The site on this Stappiaceae DUF2190 domain-containing protein poses a mixed chemical problem. Acidic loops lie beside a lysine, an arginine and a patch of valine and methionine, so a binder must negotiate charge and nonpolar surface within one footprint. The binder here is a nanobody, numbered sequentially along its chain. All structures and changes in binding described below are computed, and none is measured.

Target sequence, possibly one domain of the protein: MMPLIKSYPVGAAGLKGKHIAKVSGGAVETATAATDTTLGLIAGFDADAGQMGDVILSGIGPVVAGGDIDFGDKLMADAQGRAVKLVPVPGSTVAIVGTALRDAAEGDIFDMHVSLSLLSTPA

Starting nanobody: QVQLVESGGGLVQAEGSLRLSCLVSGDLFEYFSKGWYRQAPGKQREFVARISDRGRIYYADSVRGRFTISKDNSKKTLYLQMGSLQPEDTAVYYCRLTNYNDYWGQGTQVTVSS

A model of the two together, with the target as the first chain:
Amino acid sequence: MMPLIKSYPVGAAGLKGKHIAKVSGGAVETATAATDTTLGLIAGFDADAGQMGDVILSGIGPVVAGGDIDFGDKLMADAQGRAVKLVPVPGSTVAIVGTALRDAAEGDIFDMHVSLSLLSTPA
Amino acid sequence: QVQLVESGGGLVQAEGSLRLSCLVSGDLFEYFSKGWYRQAPGKQREFVARISDRGRIYYADSVRGRFTISKDNSKKTLYLQMGSLQPEDTAVYYCRLTNYNDYWGQGTQVTVSS
Repeated sequence: MMPLIKSYPVGAAGLKGKHIAKVSGGAVETATAATDTTLGLIAGFDADAGQMGDVILSGIGPVVAGGDIDFGDKLMADAQGRAVKLVPVPGSTVAIVGTALRDAAEGDIFDMHVSLSLLSTPA
Repeated sequence: QVQLVESGGGLVQAEGSLRLSCLVSGDLFEYFSKGWYRQAPGKQREFVARISDRGRIYYADSVRGRFTISKDNSKKTLYLQMGSLQPEDTAVYYCRLTNYNDYWGQGTQVTVSS
């Protein structure tokens, strides 16, 4: 499967490869929260502010795990833009960025299927 | 706020046993990965044992076969049964919960005398 990849201007916080991308003021940056407006998975290499960065918008790509991941878990961003298992956050709408394609532990690089959606949880 | 309170530390002779407990306030206990870390004087904090929310268990090589991690969801308590203790197990032991955030306890001292 070939992923859909598009390039975007990189915002002040930069892009870390294999981390989750957020929208920031018409540009893209590494996500810092599950409530960020996510765009997809940052492809390839790190990119600095003022460069163009590649984002996987759909398809399969590698991501860094922020914690324990089970095959089939829905994924959300942590404070470093890593993928963690989806957990309801009371009173919040969180961005689901995709589905894990294998088990992983914190720090592992694993494949995920990028499929963007939302989960809203009542307070 | 989430609070993690360790207990059960103390002084024990080599080859002895201790059981550590970590009581977690709040509703995060079931959803978060739960673990024990330790820090000996002058050393970096190191991984000891972890149990995922689905019950997968991980141990550091140095404690495998001697320590057993377990949890009780109804009591929101994480346990570490430590057996065959050696002086090199002397450290402050910390409870950790992690997912989109990291939460750490204040630690409990374990001292193993020869």

At the outset, binder R50, R54 and R56 in CDR2 face the target's acidic loops, and binder D53 pairs with target K85. Binder N99 and Y100 in CDR3 cover the nonpolar patch around target V87. Each candidate mutates the working design, meaning the best nanobody so far, and is compared with it. Mutations carry forward only where stated.

The first candidate combines R54L and Y58R in CDR2. R54 forms salt bridges with target D70 and D73 while lying near K85, and Y58 grazes target D68. After these mutations, the binder is predicted to hold the target more loosely than the working design does. No reliable pose emerges. Leucine cannot pair with the aspartates, a plausible cost, although Y58R may also contribute.

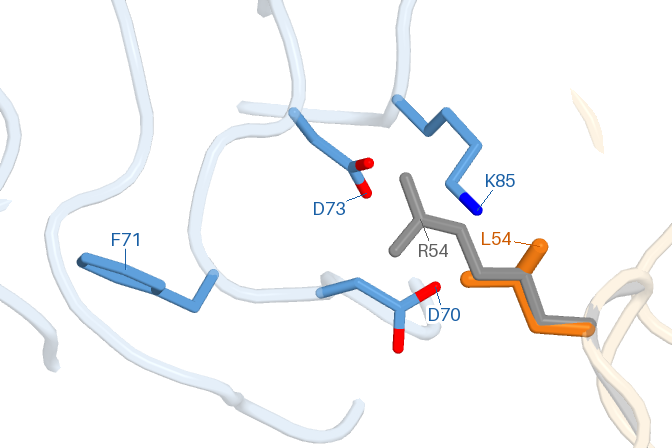
R54L, overlaid on the earlier pose near target D70, D73 and K85, with the old side chain gray, the new one orange and target residues blue. Only one of the repeated predictions is pictured each time, with dashes for its possible hydrogen bonds; a bond that most other predictions lack is treated as absent in the text.

Next come Y31F in CDR1 and T98W in CDR3. Y31 rests against target V87, while T98 has no steady partner. This variant is predicted to bind more avidly, and it becomes the working design. F31 keeps the valine contact, and W98 brushes target G66, G67 and E106. The indole may fill space that threonine leaves empty, but neither mutation can be credited alone.

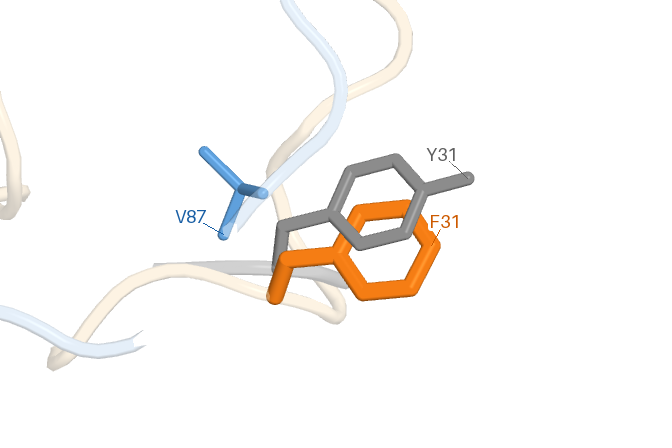
Y31F beside target V87.

D53S, R56S and N99T alter CDR2 and CDR3 together. D53 pairs with target K85, and R56 with target D70 and D103. N99 lies against target V84 and V87 and hydrogen-bonds to the K85 backbone. Carrying these mutations, the binder is expected to bind far worse, and its placement is uncertain. The serines give up ionic pairing and threonine shifts the polar group at 99, any of which could matter.

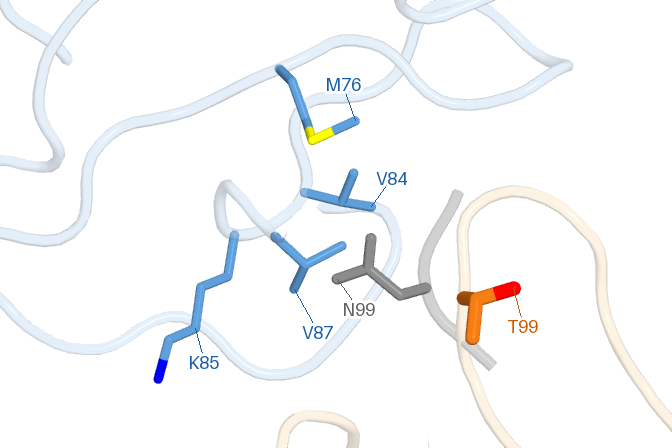
N99T, overlaid on the earlier pose near target V84, K85 and V87.

The next candidate has L28M, S52L and W98R, one in each CDR. L28 makes no lasting contact, S52 sits against target D68, and W98 skims target G66, G67 and E106. Predicted affinity is much lower, with no dependable binding mode. Leucine may crowd the aspartate, or arginine may be a poor substitute for the flat indole.

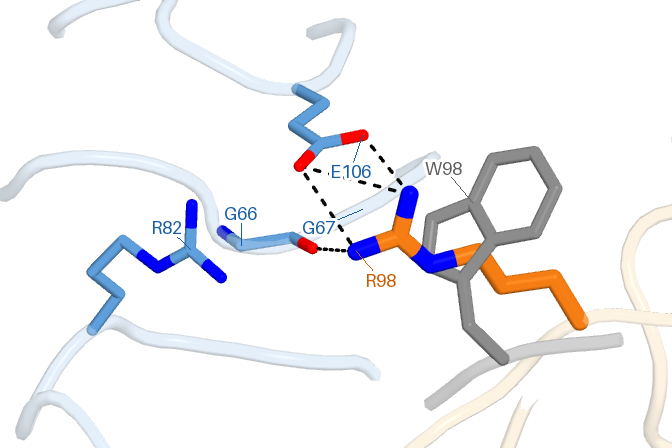
W98R near target G66, G67, R82 and E106.

R96K and N99Q both preserve side-chain chemistry in CDR3. R96 forms a salt bridge with target E106, and N99 bonds to the target K85 backbone. Computed binding falls sharply, and the complex is poorly defined. Lysine keeps the charge and glutamine the amide, so reach and geometry probably matter at one or both positions.

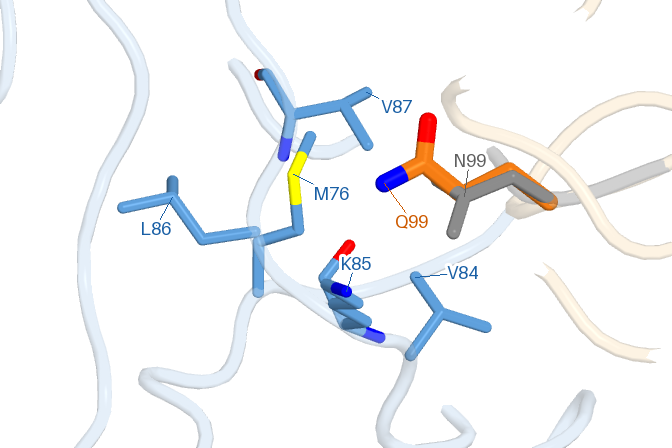
N99Q, overlaid on the earlier pose near target V84, K85 and V87.

R56E reverses the charge of the CDR2 residue that bridges target D70 and D103. After this mutation, the modelled hold on the target is far looser. No trustworthy pose is found, but a carboxylate facing these aspartates would presumably turn attraction into repulsion.

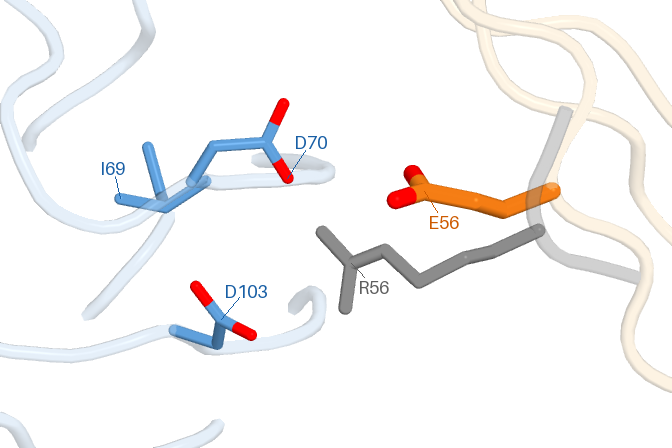
R56E near target I69, D70 and D103.

F31Y, S33D and W98L are made together. F31 touches target V87, S33 in CDR1 hydrogen-bonds to target D68, and W98 lightly meets the target's G66 loop. The variant is expected to bind much less avidly and has no settled orientation. Tyrosine at 31 is compatible with the starting pose, so suspicion falls more on the acid introduced beside D68 or the lost indole.

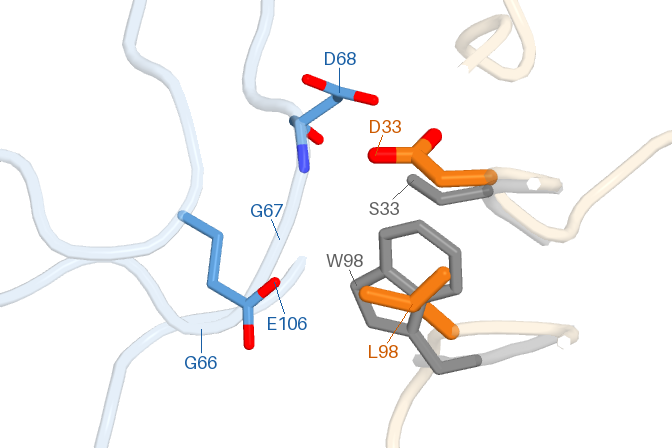
W98L and S33D, overlaid on the earlier pose near target G66, G67, D68 and E106.

N99D replaces the amide that sits between target V84 and V87 and bonds to the K85 backbone. Carrying it, the binder is predicted to bind far worse, without a credible pose. Aspartate has nearly the same shape, which suggests that the cost lies in burying charge against valines or losing a hydrogen-bond donor.

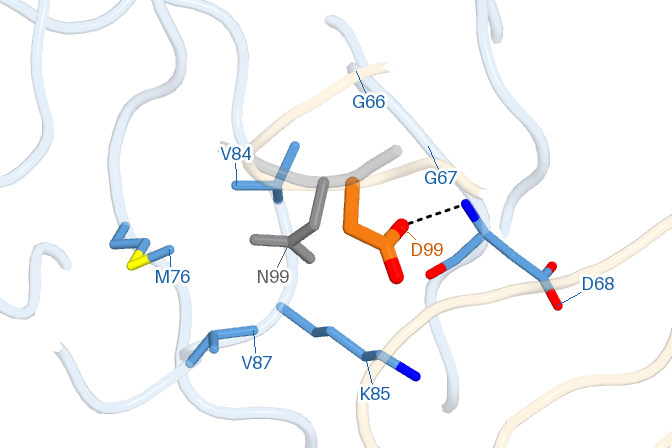
N99D near target V84, K85 and V87.

S33K puts a long, basic side chain in place of the serine bonded to target D68. Expected affinity is far lower, and the binder cannot be placed with confidence. Opposite charge alone appears insufficient here, perhaps because binder R50 already pairs with D68 and a nearby lysine would repel that arginine.

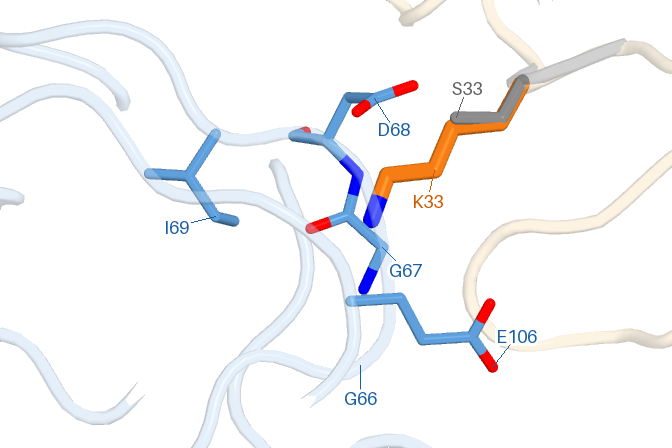
S33K, overlaid on the earlier pose near target G67, D68 and E106.

Another candidate joins R54Q, R96A and Y100F. R54 pairs with target D70 and D73, R96 pairs with target E106, and Y100 covers target M76, V87 and V89. Predicted binding drops steeply, leaving the pose unresolved. Neutralizing both arginines is a likely cause, so the result says little about the tyrosine hydroxyl.

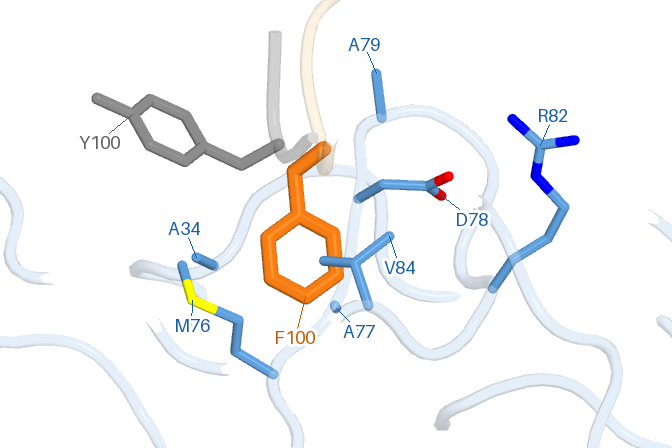
Y100F, overlaid on the earlier pose near target A34, M76 and V84.

R54Y, R56E and Y58R redistribute charge across CDR2. The original arginines both pair with target D70, and Y58 only skirts target D68. After these mutations, the binder is expected to hold on far more loosely, in no well-defined orientation. R56E is damaging by itself, and an arginine at 58 does not rescue this combination.

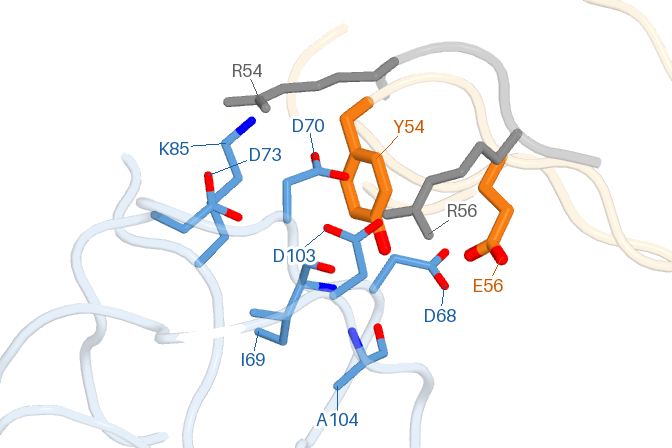
R54Y and R56E, overlaid on the earlier pose near target D70, D73 and D103.

S33T and R54T place threonines where S33 bonds to target D68 and R54 pairs with target D70 and D73. The variant is predicted to bind far less avidly, and its docking is uncertain. Every candidate lacking R54 fares worse, consistent with a need for its charge, though each also carries other mutations.

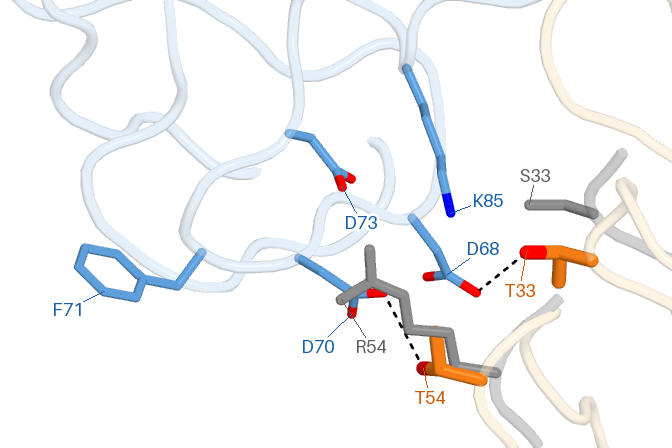
R54T and S33T near target D68, D70 and D73.

S33Y exchanges the small hydroxyl side chain bonded to target D68 for a phenol. Carrying it, the binder is predicted to bind better, and this becomes the working design. Y33 lies against target G67, D68 and V84 and hydrogen-bonds to the backbone of D68 and K85. Binder W98 also gains a bond to the target G66 backbone, and binder Y100 reaches target A34. The ring seems to span the gap between acidic loop and nonpolar strand, adding surface and polar contact without adding charge.

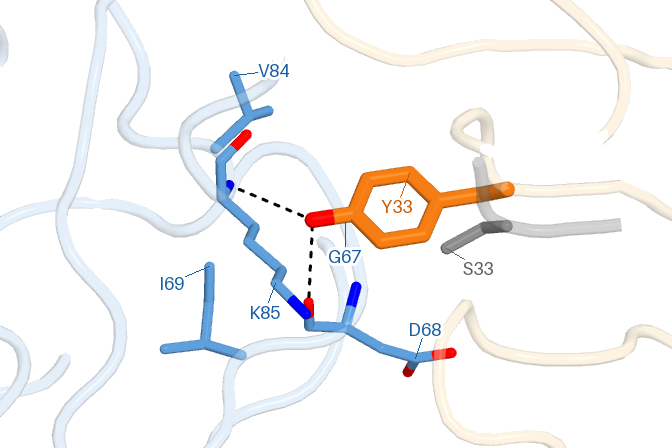
S33Y among target G67, D68, V84 and K85.

N99Y brings the same phenol to CDR3, replacing the asparagine that touches target V84, V87 and the K85 backbone. Computed affinity is much lower, and no convincing complex forms. Since aspartate also fares badly on its own, this position appears to need both a compact shape and a neutral amide.

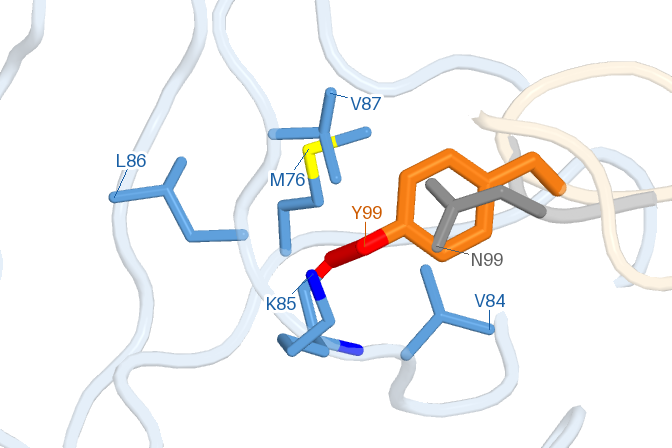
N99Y near target M76, V84, K85 and V87.

E30R and F31D in CDR1 accompany S52T in CDR2. E30 has no steady partner, F31 touches target V87, and S52 touches target D68. Predicted binding rises, and the working design takes on all three mutations. R30 remains free, while D31 and T52 keep their predecessors' partners. Binder D53 still pairs with target K85, though it no longer presses against it or lies close to target D70. Relief of that repulsion may help, but the contacts neither clearly explain the gain nor assign it to one mutation.

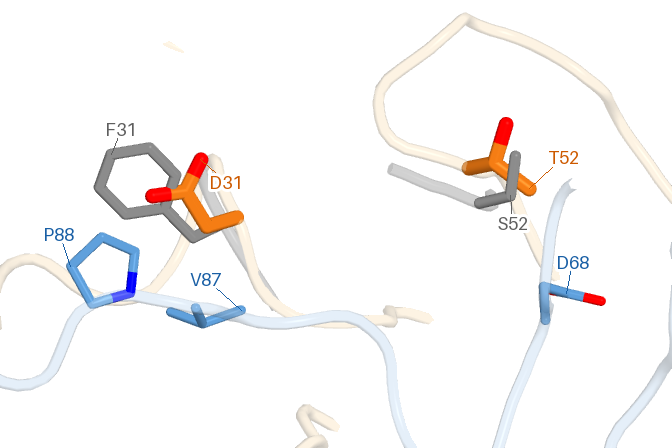
F31D and S52T near target D68, V87 and P88.

N101A trims a CDR3 residue with no stable target contact. After this mutation, the binder is predicted to hold on about as tightly as the working design, which stays unchanged. A101 also has no steady partner, suggesting that this side chain contributes little.

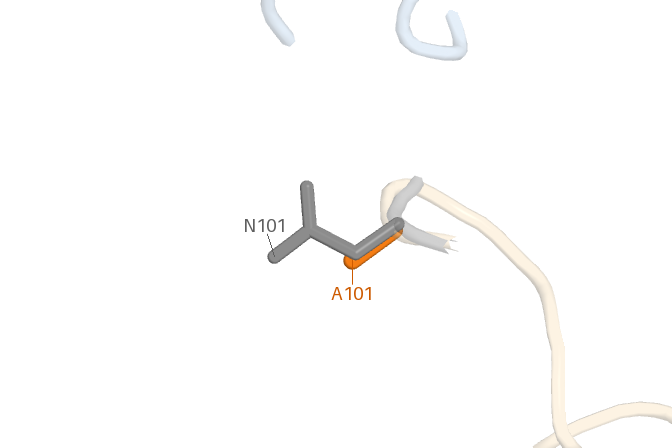
N101A, with no target residue close enough to be drawn.

R50Y removes the CDR2 arginine that lies against target D68 and forms a salt bridge with it. The variant is predicted to bind much less avidly. Y50 makes only glancing contact with target D68, A105 and E106. Binder R56 and Y58 pick up interactions with D68, and binder R54 with target D73, but these apparently cannot replace a positive charge seated directly on D68.

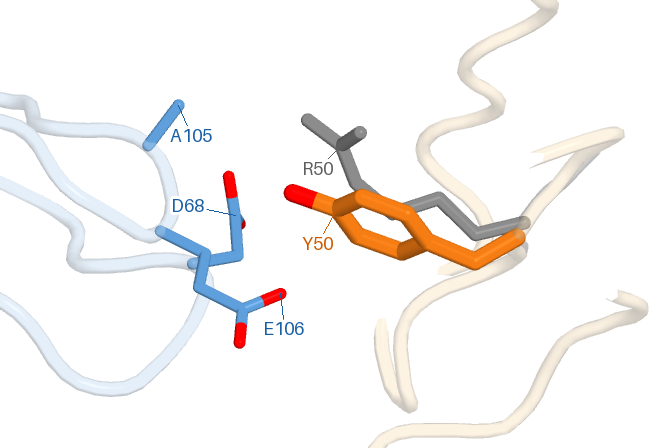
R50Y near target D68, A105 and E106.

Y33E is paired with W98L. Y33 spans target G67, D68, V84 and K85, and W98 bonds to the target G66 backbone. Carrying both, the binder is expected to bind far worse. E33 keeps a backbone bond to D68 but sets like charges together and loses the strand contacts. L98 touches target E106 and cannot donate the indole's hydrogen bond. Binder F32 also loses contact with target V87. A new salt bridge from binder R54 to target D73 seems too little compensation.

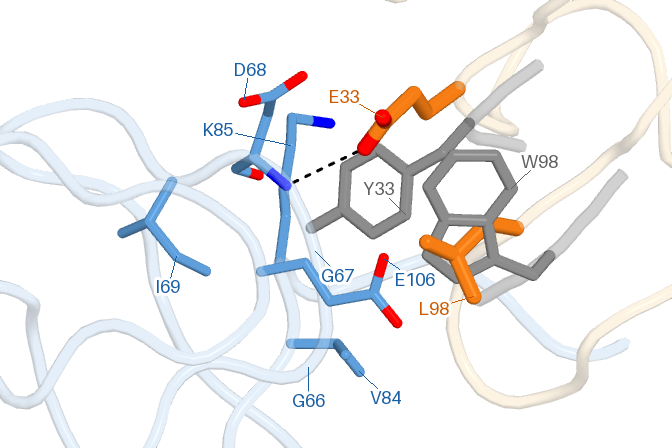
Y33E and W98L near target G66, D68, V84 and E106.

F32I, D53F and N99D involve all three CDRs. F32 leans on target V87, D53 pairs with target K85, and N99 bonds to that lysine's backbone. Predicted affinity is far lower, and the pose is indeterminate. N99D alone causes a large loss in an earlier candidate, so the effects of the other two cannot be separated.

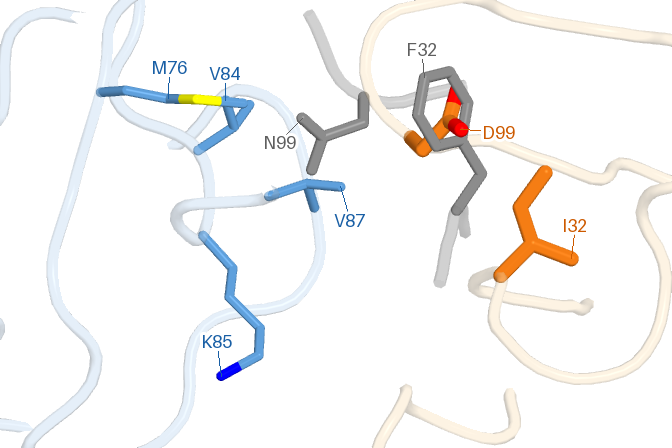
N99D and F32I near target M76, V84, K85 and V87.

The best design overall differs from the start by E30R, Y31D, S33Y, S52T and T98W. It is predicted to bind far better, with a confidently modelled interface.

Final nanobody: QVQLVESGGGLVQAEGSLRLSCLVSGDLFRDFYKGWYRQAPGKQREFVARITDRGRIYYADSVRGRFTISKDNSKKTLYLQMGSLQPEDTAVYYCRLWNYNDYWGQGTQVTVSS

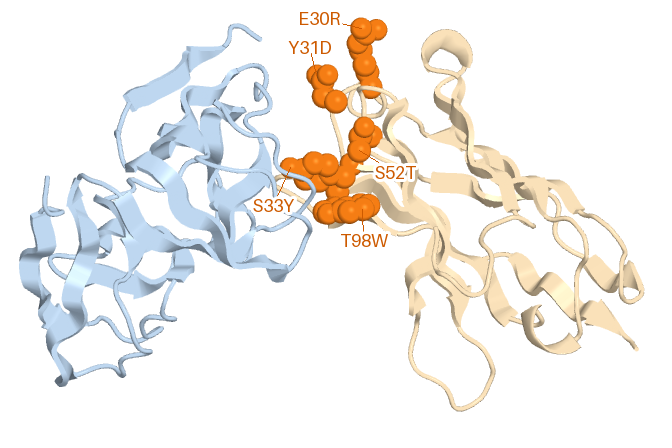
The final complex, with the target pale blue, the binder pale orange and side chains that differ from the start as orange spheres.

The predictions favor a binder that meets the acidic loops with well-placed arginines: R50 on target D68, R54 and R56 on target D70, and R96 on target E106. Single mutations support R50 and R56, whereas the case for R54, R96 and the pairing of binder D53 with target K85 rests on combined changes. Toward the nonpolar patch, the models favor tyrosine at binder position 33 and a compact, neutral asparagine at 99, both bonding to target backbone. Binder F32 and Y100 cover target V87 and its surroundings, and W98 bonds to the target G66 backbone, although their separate contributions are untested. Binder positions 31 and 101 appear more permissive. The changes to avoid are removing the interface arginines, placing an acid at 56, introducing either charge at 33, and adding charge or bulk at 99.